The target is an acyl carrier protein from Microbispora, or possibly one domain of it.

Target sequence: MDVDALVERINDFIGRHAGHAPESIDTDIFEQGYVSSIFSVNILTWVEKTFGLEVLSEDLRIDNFRTVRSIADFIERKQAASATQ

Starting nanobody, numbered sequentially along the chain: QVQLQESGGGLVQAGGSLRLSCAASGRTFIIDEMGWFRQAPGTEREFVAAIRISDDSTYYADSVKGRFTISIDKAKNTVYLQMNSLKPEDTAVYYCAAFEIERTGWLNVYWGQGTQVTVSS

The predicted pose of the binder on its target:
């Protein structure tokens, strides 16, 4: 998937829950108060359903979800891992 | 570190109501958020509703918005899910979940045993 398209989808998802998209892809959405930590669960569910990925216990680190960039990077890593099987 | 005990499930006719409870015990001070997930046979576990402990902010899945209400009694460390206008599609095992963000960055999810909700037409 094109990285710009992926970022746009993530921004749309966050914006629907926070009321507006983060100011940049490097904005920490938890520390800047955009969303609470419960949003990590929403991100996980959304990623699994939208991209057909399996999130494993080893993936459950807050750093994977702090920013639009980190979420995009996480999705790309999981997609690449699935493709090499 | 955290134990969750669900109650309130059962059989109800379509259009009816049920109230689920989830009591947390153990190291409850580490819990950042609590919520409910559900799973019907042959499907993935799906998010239903959640509440942030610090400020009572709530979230709902679109499929339940306007029909379900999550609330918390912090003195009892108990979260509730009031389910109104129930539909056969709401039939599932409902799981309570508690979420912890460790200072090390790990997300810990604690699950209850599940309680069956069956909505008959």
């Amino acid at each position: 998937m094109d990285v710009d398209a992926l970022v746009e989808r993530i921004n749309d998802f966050i914006g629907r829950h926070a009321g507006h998209a983060p100011e940049s892809i490097d904005t920490d959405i938890f520390e800047q108060g955009y969303v609470s930590s419960i949003f990590s669960v929403n991100i996980l569910t959304w990623v699994e359903k939208t991209f057909g990925l399996e999130v494993l216990s080893e993936d459950l680190r807050i750093d994977n979800f702090r920013t639009v960039r980190s979420i995009a990077d996480f999705i790309e890593r999981k997609q690449a891992a699935s493709a090499t099987q | 570190q955290v134990q969750l005990q669900e109650s309130g499930g059962g059989l109800v006719q379509a259009g009816g109501s049920l109230r689920l409870s989830c009591a947390a015990s153990g190291r409850t001070f580490i819990i950042d958020e609590m919520g409910w997930f559900r799973q019907a046979p042959g499907t993935e576990r799906e998010f239903v509703a959640a509440i942030r402990i610090s400020d009572d902010s709530t979230y709902y899945a679109d499929s339940v918005k306007g029909r379900f209400t999550i609330s918390i009694d912090k003195a009892k460390n108990t979260v509730y899910l009031q389910m109104n206008s129930l539909k056969p599609e709401d039939t599932a095992v409902y799981y309570c979940a508690a979420f912890e963000i460790e200072r090390t960055g790990w997300l810990n999810v604690y699950w209850g045993q599940g309680t069956q909700v069956t909505v008959s037409s």

All structures and binding effects here were computed, and none has been tested by experiment.

In the first trial, the binder took two edits, Asp32 to Asn in CDR1 and Leu107 to Ile in CDR3, and computed binding stayed about level. Neither the starting design nor this variant could be placed reliably on the target, so we had no contacts to compare. The starting design remained the template, the best design so far and the basis for further edits.

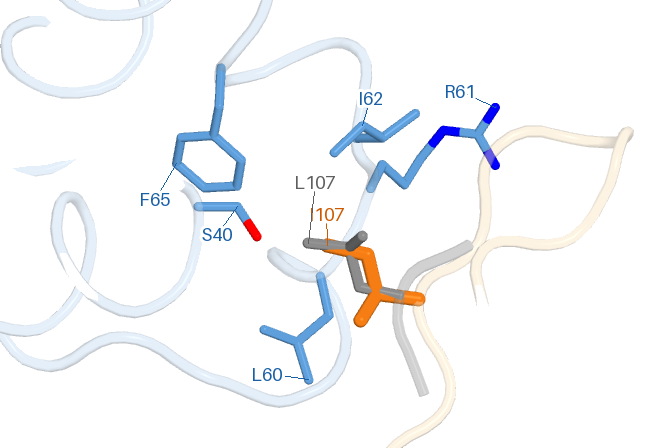
Leu107 to Ile with target Ser40, Leu60, Arg61, Ile62 and Phe65, the old side chain in gray, the new in orange and the target's residues in blue. These views use one predicted model apiece and draw its polar contacts as dashes; some don't hold up in repeat predictions, and the text doesn't count them.

Next came Ala50 to Val in CDR2 and Gly105 to Ala in CDR3, a pair predicted to impair binding. Both added bulk at small residues, but with the binder's position still uncertain, we could not say what that bulk encountered.

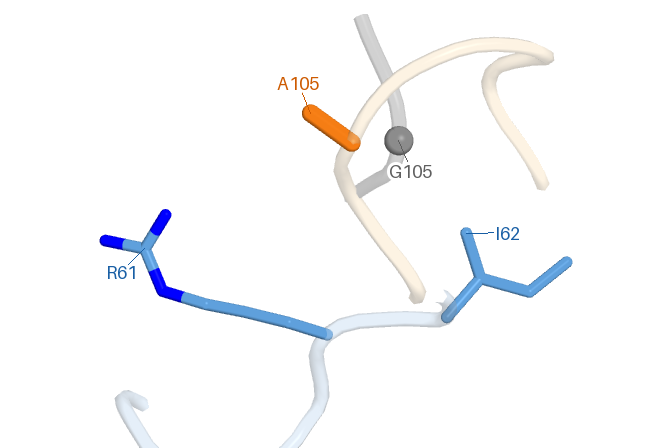
Gly105 to Ala, with target Arg61 and Ile62.

Gly105 to Ala was then paired with Glu33 to Thr in CDR1, and computed binding went down. Threonine shortened the side chain and removed its charge. Again there was no dependable pose to explain the result. Alanine at binder position 105 had now appeared in two setbacks, though never alone.

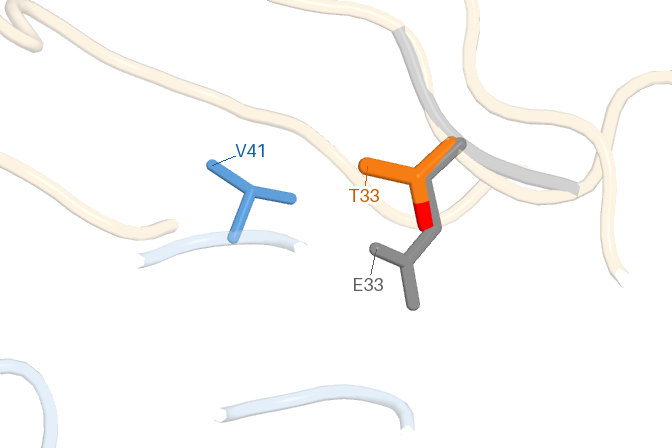
Glu33 to Thr with target Val41, the old binder laid onto the new pose.

Asp32 to Ser, with Tyr59 to Trp in CDR2, was expected to leave affinity much as it was. Neither the smaller polar group nor the larger ring gave the binder a settled position, and the template stood.

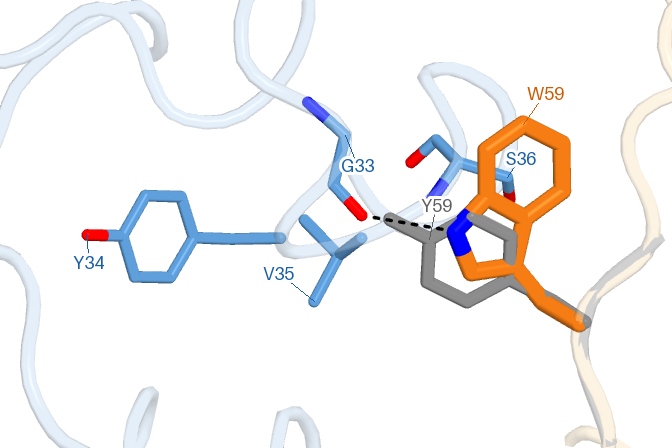
Tyr59 to Trp with target Gly33, Tyr34, Val35 and Ser36, the old binder laid onto the new pose.

The following trial made a single edit, Leu107 to Met, which was predicted to improve binding. A credible pose now emerged. The methionine rested against target Ser40, Leu60, Arg61, Ile62 and Phe65, and its backbone formed a hydrogen bond with that of target Leu60. Leucine and isoleucine are hydrophobic too, but branched, so methionine's slender, flexible chain probably fitted this largely nonpolar patch better. This became the template.

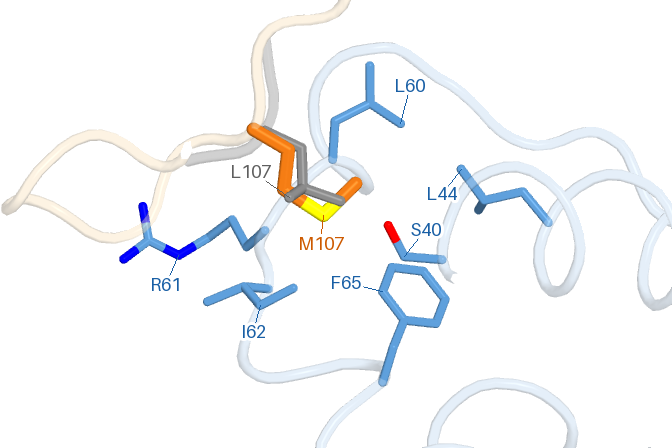
Leu107 to Met, with target Ser40, Leu44, Leu60, Arg61, Ile62 and Phe65.

With Tyr59 to Arg and, in CDR3, Phe99 to Tyr, computed binding fell sharply. In the template, binder Tyr59 had lain against target loop residues Val35 and Ser36, and binder Phe99 against Ser37, Ile38 and Val41 of the adjoining helix. The variant had no reliable pose. Trading a ring for a charge could have been responsible, as could pushing a hydroxyl toward hydrophobic side chains.

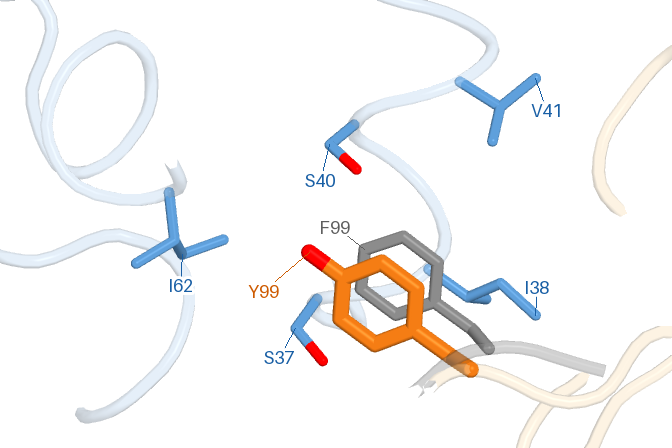
Phe99 to Tyr, with target Ser37, Ile38, Ser40, Val41 and Ile62.

Ile101 to Val, in CDR3, made little difference to predicted affinity. The shorter side chain still reached target Ile62. Elsewhere, binder Glu33 lost its hydrogen bond to target Ser36, and binder Glu44 its salt bridge with target Lys49, apparently at little cost. The template kept isoleucine.

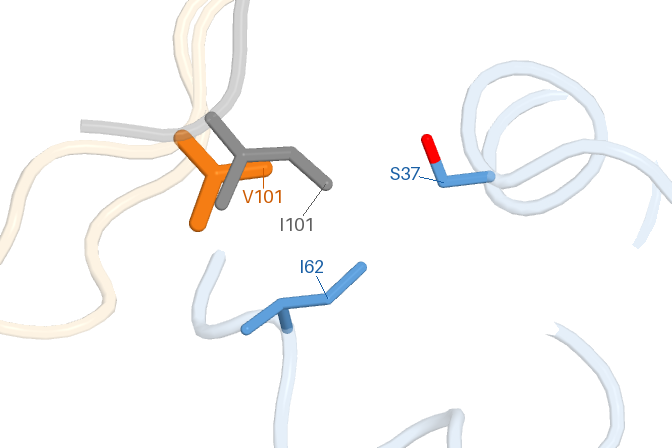
Ile101 to Val, with target Ser37 and Ile62.

A trial combining Ala50 to Gly with Phe99 to Trp was expected to reduce affinity greatly. Binder Ala50 had only grazed target Ser36 and Ile38, whereas Phe99 had sat directly against the helix, and now the pose became uncertain. Crowding by the larger ring seemed plausible, although glycine might also have loosened CDR2.

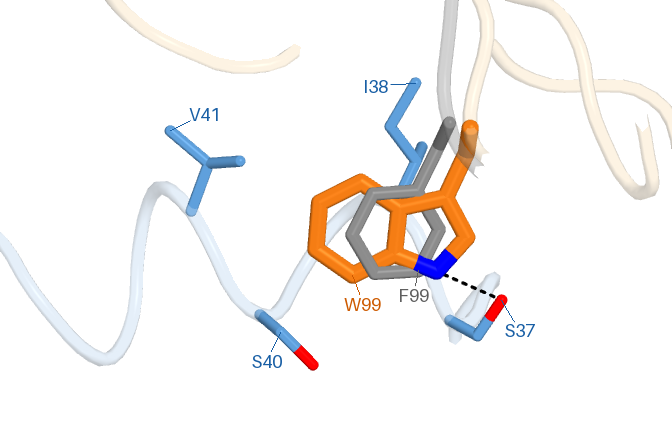
Phe99 to Trp, with target Ser37, Ile38, Ser40 and Val41.

When Ile101 was changed to Leu, computed binding hardly moved. Leucine kept the contact with target Ile62, and the salt bridge from binder Glu44 to target Lys49 again disappeared. This position seemed indifferent to the exact shape of its aliphatic side chain, and the template was unchanged.

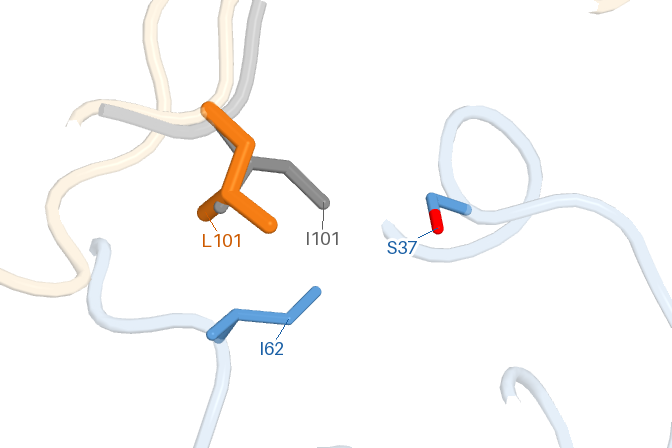
Ile101 to Leu, with target Ser37 and Ile62.

Glu33 to Tyr, together with Ile101 to Val, was predicted to impair binding severely. Binder Glu33 had made hydrogen bonds to target Ser36 and Ser37 and to the backbone of Ser37 and Ile38; the variant could no longer be placed with confidence. Since the valine alone had been neutral, tyrosine was the likely cause. A carboxylate suits the exposed backbone amides at the start of a helix, and a bulky neutral ring is a poor substitute.

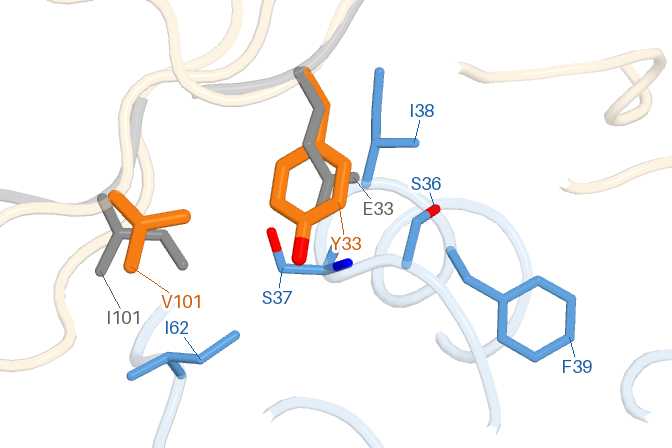
Glu33 to Tyr and Ile101 to Val with target Ser36, Ser37, Ile38, Phe39 and Ile62, the variant laid onto the earlier design's pose.

Then came two CDR3 edits, Phe99 to Leu and Trp106 to Gly, and computed binding went up. Leucine stayed against target Ser37 and Ile38 but gave up Val41. The tryptophan had leaned on target Glu58, Leu60 and Arg61, while glycine merely brushed the latter two. Binder Glu33 also lost its hydrogen bond to target Ser36. These losses did not explain the gain; perhaps less bulk let the loop settle more comfortably. Both edits entered the template, their contributions unresolved.

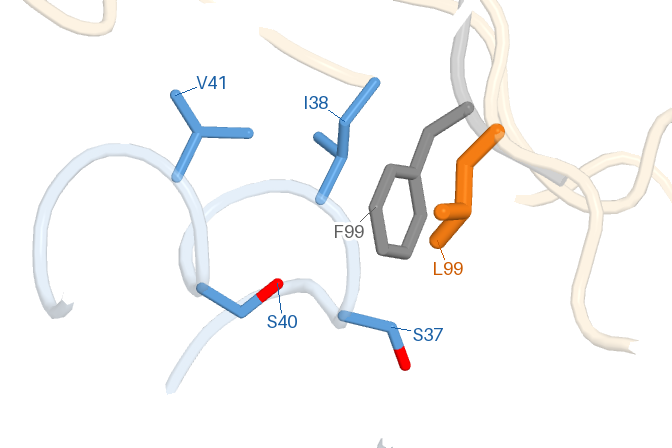
Phe99 to Leu, with target Ser37, Ile38, Ser40 and Val41.

Two CDR2 edits, Arg52 to Lys and Tyr59 to Arg, were expected to reduce affinity. Lysine lost the light touch that binder Arg52 had on target Phe30. The new Arg59 made a hydrogen bond to the backbone of target Gly33 and still met Ser36, but it left Val35, which tyrosine had covered. Binder Glu33 lost a hydrogen bond to target Ser37, while binder Val109 picked up target Val41. A ring may suit this target loop better, though arginine was never tried there alone.

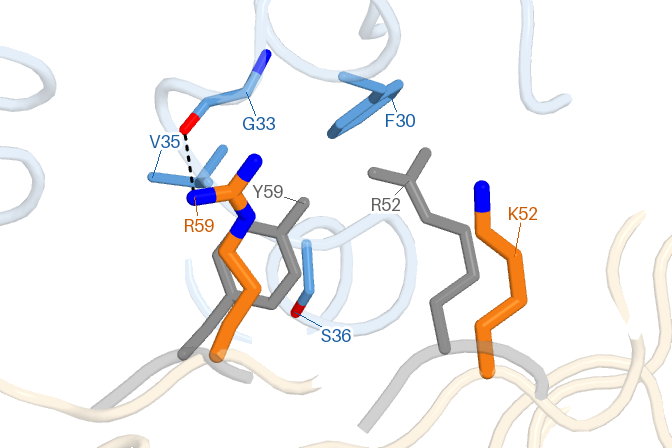
Tyr59 to Arg and Arg52 to Lys, with target Phe30, Gly33, Val35 and Ser36.

For Gly105 to Val on its own, the result was a large drop in computed binding. Valine preserved the backbone hydrogen bond with target Ile62 and added contact with target Arg61, and binder Val109 reached target Val41. However, neighboring binder Thr104 lost its backbone hydrogen bond to target Arg61. The loop probably needed glycine's small size or backbone freedom here, which would also fit both alanine trials.

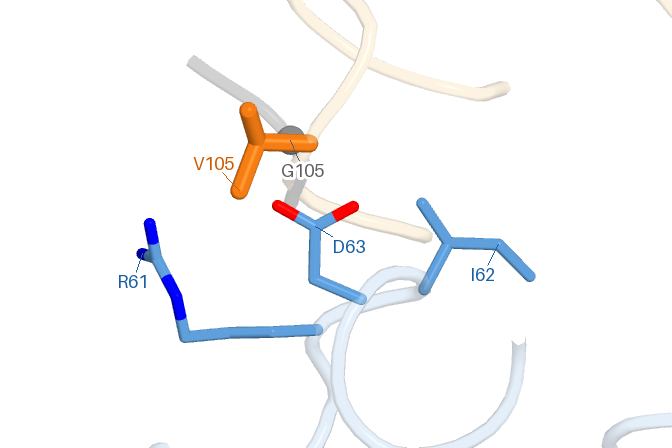
Gly105 to Val, with target Arg61, Ile62 and Asp63.

Met107 to Asp was predicted to impair binding. Aspartate held on to target Leu60 and made a hydrogen bond to the backbone of Ile62, but gave up methionine's close fit against Arg61 and Ile62. Binder Thr104 and Gly105 lost their backbone hydrogen bonds to those same target residues, and binder Glu44 left target Thr45. A short, charged group in this nonpolar patch seemed to unsettle the loop around it.

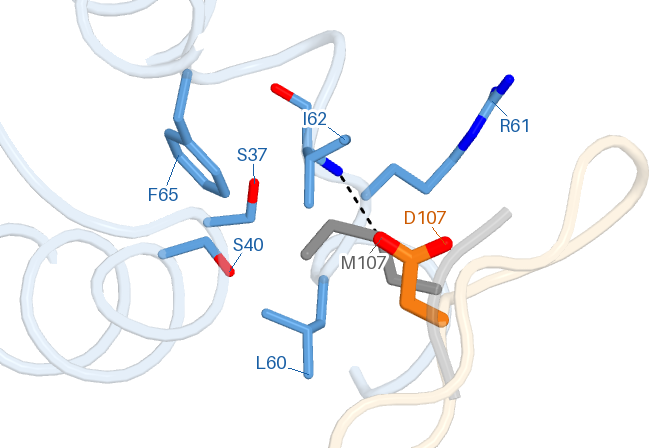
Met107 to Asp, with target Ser37, Ser40, Leu60, Arg61, Ile62 and Phe65.

Thr104 to Lys and Met107 to Trp, both in CDR3, were expected to reduce affinity substantially. Lysine kept the backbone hydrogen bond to target Arg61. Tryptophan retained methionine's partners, extended to target Ser40, Val41 and Phe65, and added a hydrogen bond to the backbone of Leu60. Binder Val109 gained target Val41, but binder Ile101 lost target Ile62. These contacts hardly accounted for so large a decline. The ring might have displaced the loop, or the lysine might have been repelled by target Arg61.

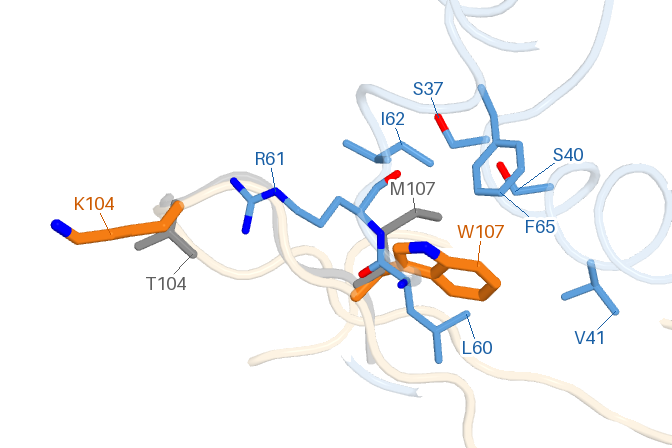
Met107 to Trp and Thr104 to Lys, with target Ser37, Ser40, Val41, Leu60, Arg61, Ile62 and Phe65.

Another trial joined Tyr59 to Phe with Gly106 to Asp, and these were expected to enhance affinity. Phenylalanine covered target Gly33, Val35 and Ser36 just as tyrosine had, suggesting the hydroxyl was dispensable. Where glycine had made only glancing contact, aspartate formed a salt bridge with target Arg61, and binder Met107 now also reached target Ser37. The charge pairing was an attractive explanation, but neither edit was tested alone. Both were carried into the template.

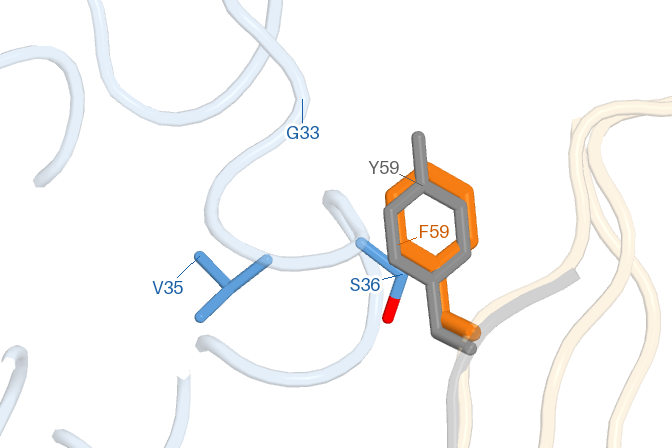
Tyr59 to Phe, with target Gly33, Val35 and Ser36.

After Ser57 to Ala in CDR2 and Glu100 to His in CDR3, computed binding was essentially unchanged. Neither position had a lasting contact with the target before or after, which probably explained the tolerance. Binder Arg52 lost a hydrogen bond to the backbone of target Phe30, and the edits were not kept.

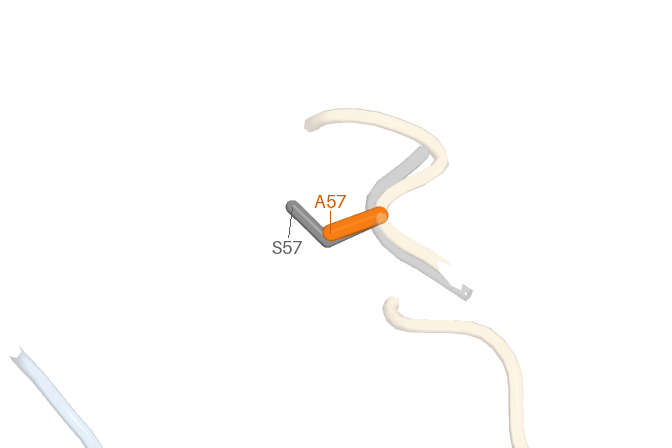
Ser57 to Ala, with no target residue close enough to be drawn.

Glu33 to Asp and Asp106 to Glu preserved both charges, and the pair was predicted to impair binding. The shorter Asp33 still bonded to the backbone of target Ser37 and Ile38, but lost the other hydrogen bond to Ser37 and the contact with Ser36. The longer Glu106 only skimmed target Leu60 and Arg61, without a salt bridge. Contacts shifted elsewhere too, with binder Phe47 leaving target Ile38 and binder Met107 trading target Ser37 for Phe65. Side-chain length seemed to matter at one or both positions.

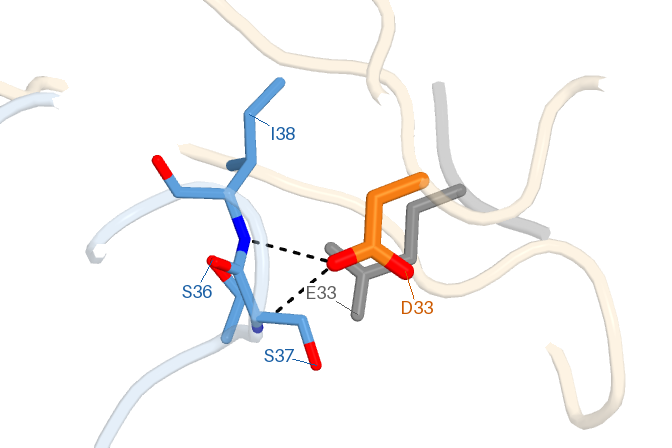
Glu33 to Asp, with target Ser36, Ser37 and Ile38.

The best design overall was therefore the template carrying Phe59, Leu99, Asp106 and Met107. It was predicted to bind far better than the starting nanobody, with moderate confidence in the modeled interface.

Final sequence: QVQLQESGGGLVQAGGSLRLSCAASGRTFIIDEMGWFRQAPGTEREFVAAIRISDDSTFYADSVKGRFTISIDKAKNTVYLQMNSLKPEDTAVYYCAALEIERTGDMNVYWGQGTQVTVSS

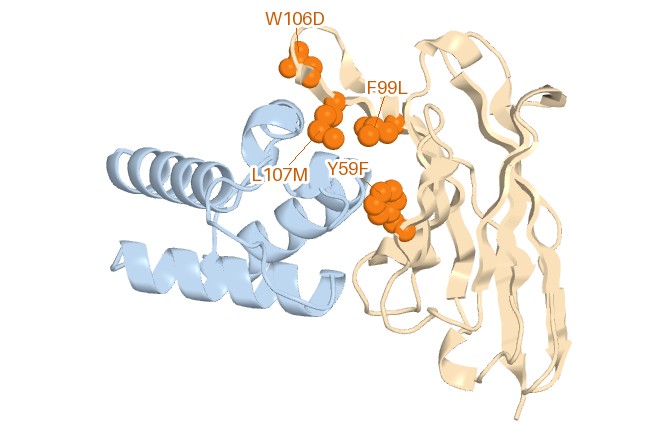
The whole final complex, with the target in pale blue, the binder in pale orange and the side chains that differ from the start as orange spheres.

So what did this target want from a binder? Along target Leu60, Arg61 and Ile62, the predictions favored a CDR3 held by backbone hydrogen bonds from binder positions 104, 105 and 107. They favored glycine at 105 and a flexible, hydrophobic methionine at 107, both supported by single edits. The best design also had a short acid at binder 106, facing target Arg61, while isoleucine, valine or leucine served about equally at binder 101.

At the helix beginning with target Ser37 and Ile38, the predictions favored glutamate at binder 33 and a modest hydrophobic residue such as leucine at 99, with an aromatic ring at 59 over the preceding target loop. Those preferences came from paired edits and were less certain. Binder framework residues Phe37, Glu44 and Phe47, never edited, completed the interface from target Ile38 to Lys49.

The predictions argued against adding a side chain at binder 105 or an acid at 107. More tentatively, they disfavored tyrosine or tryptophan at 99, tryptophan at 107, arginine at 59, and changing the length of the acids at 33 and 106. Throughout, a close fit seemed to count for more than simply touching more of the target.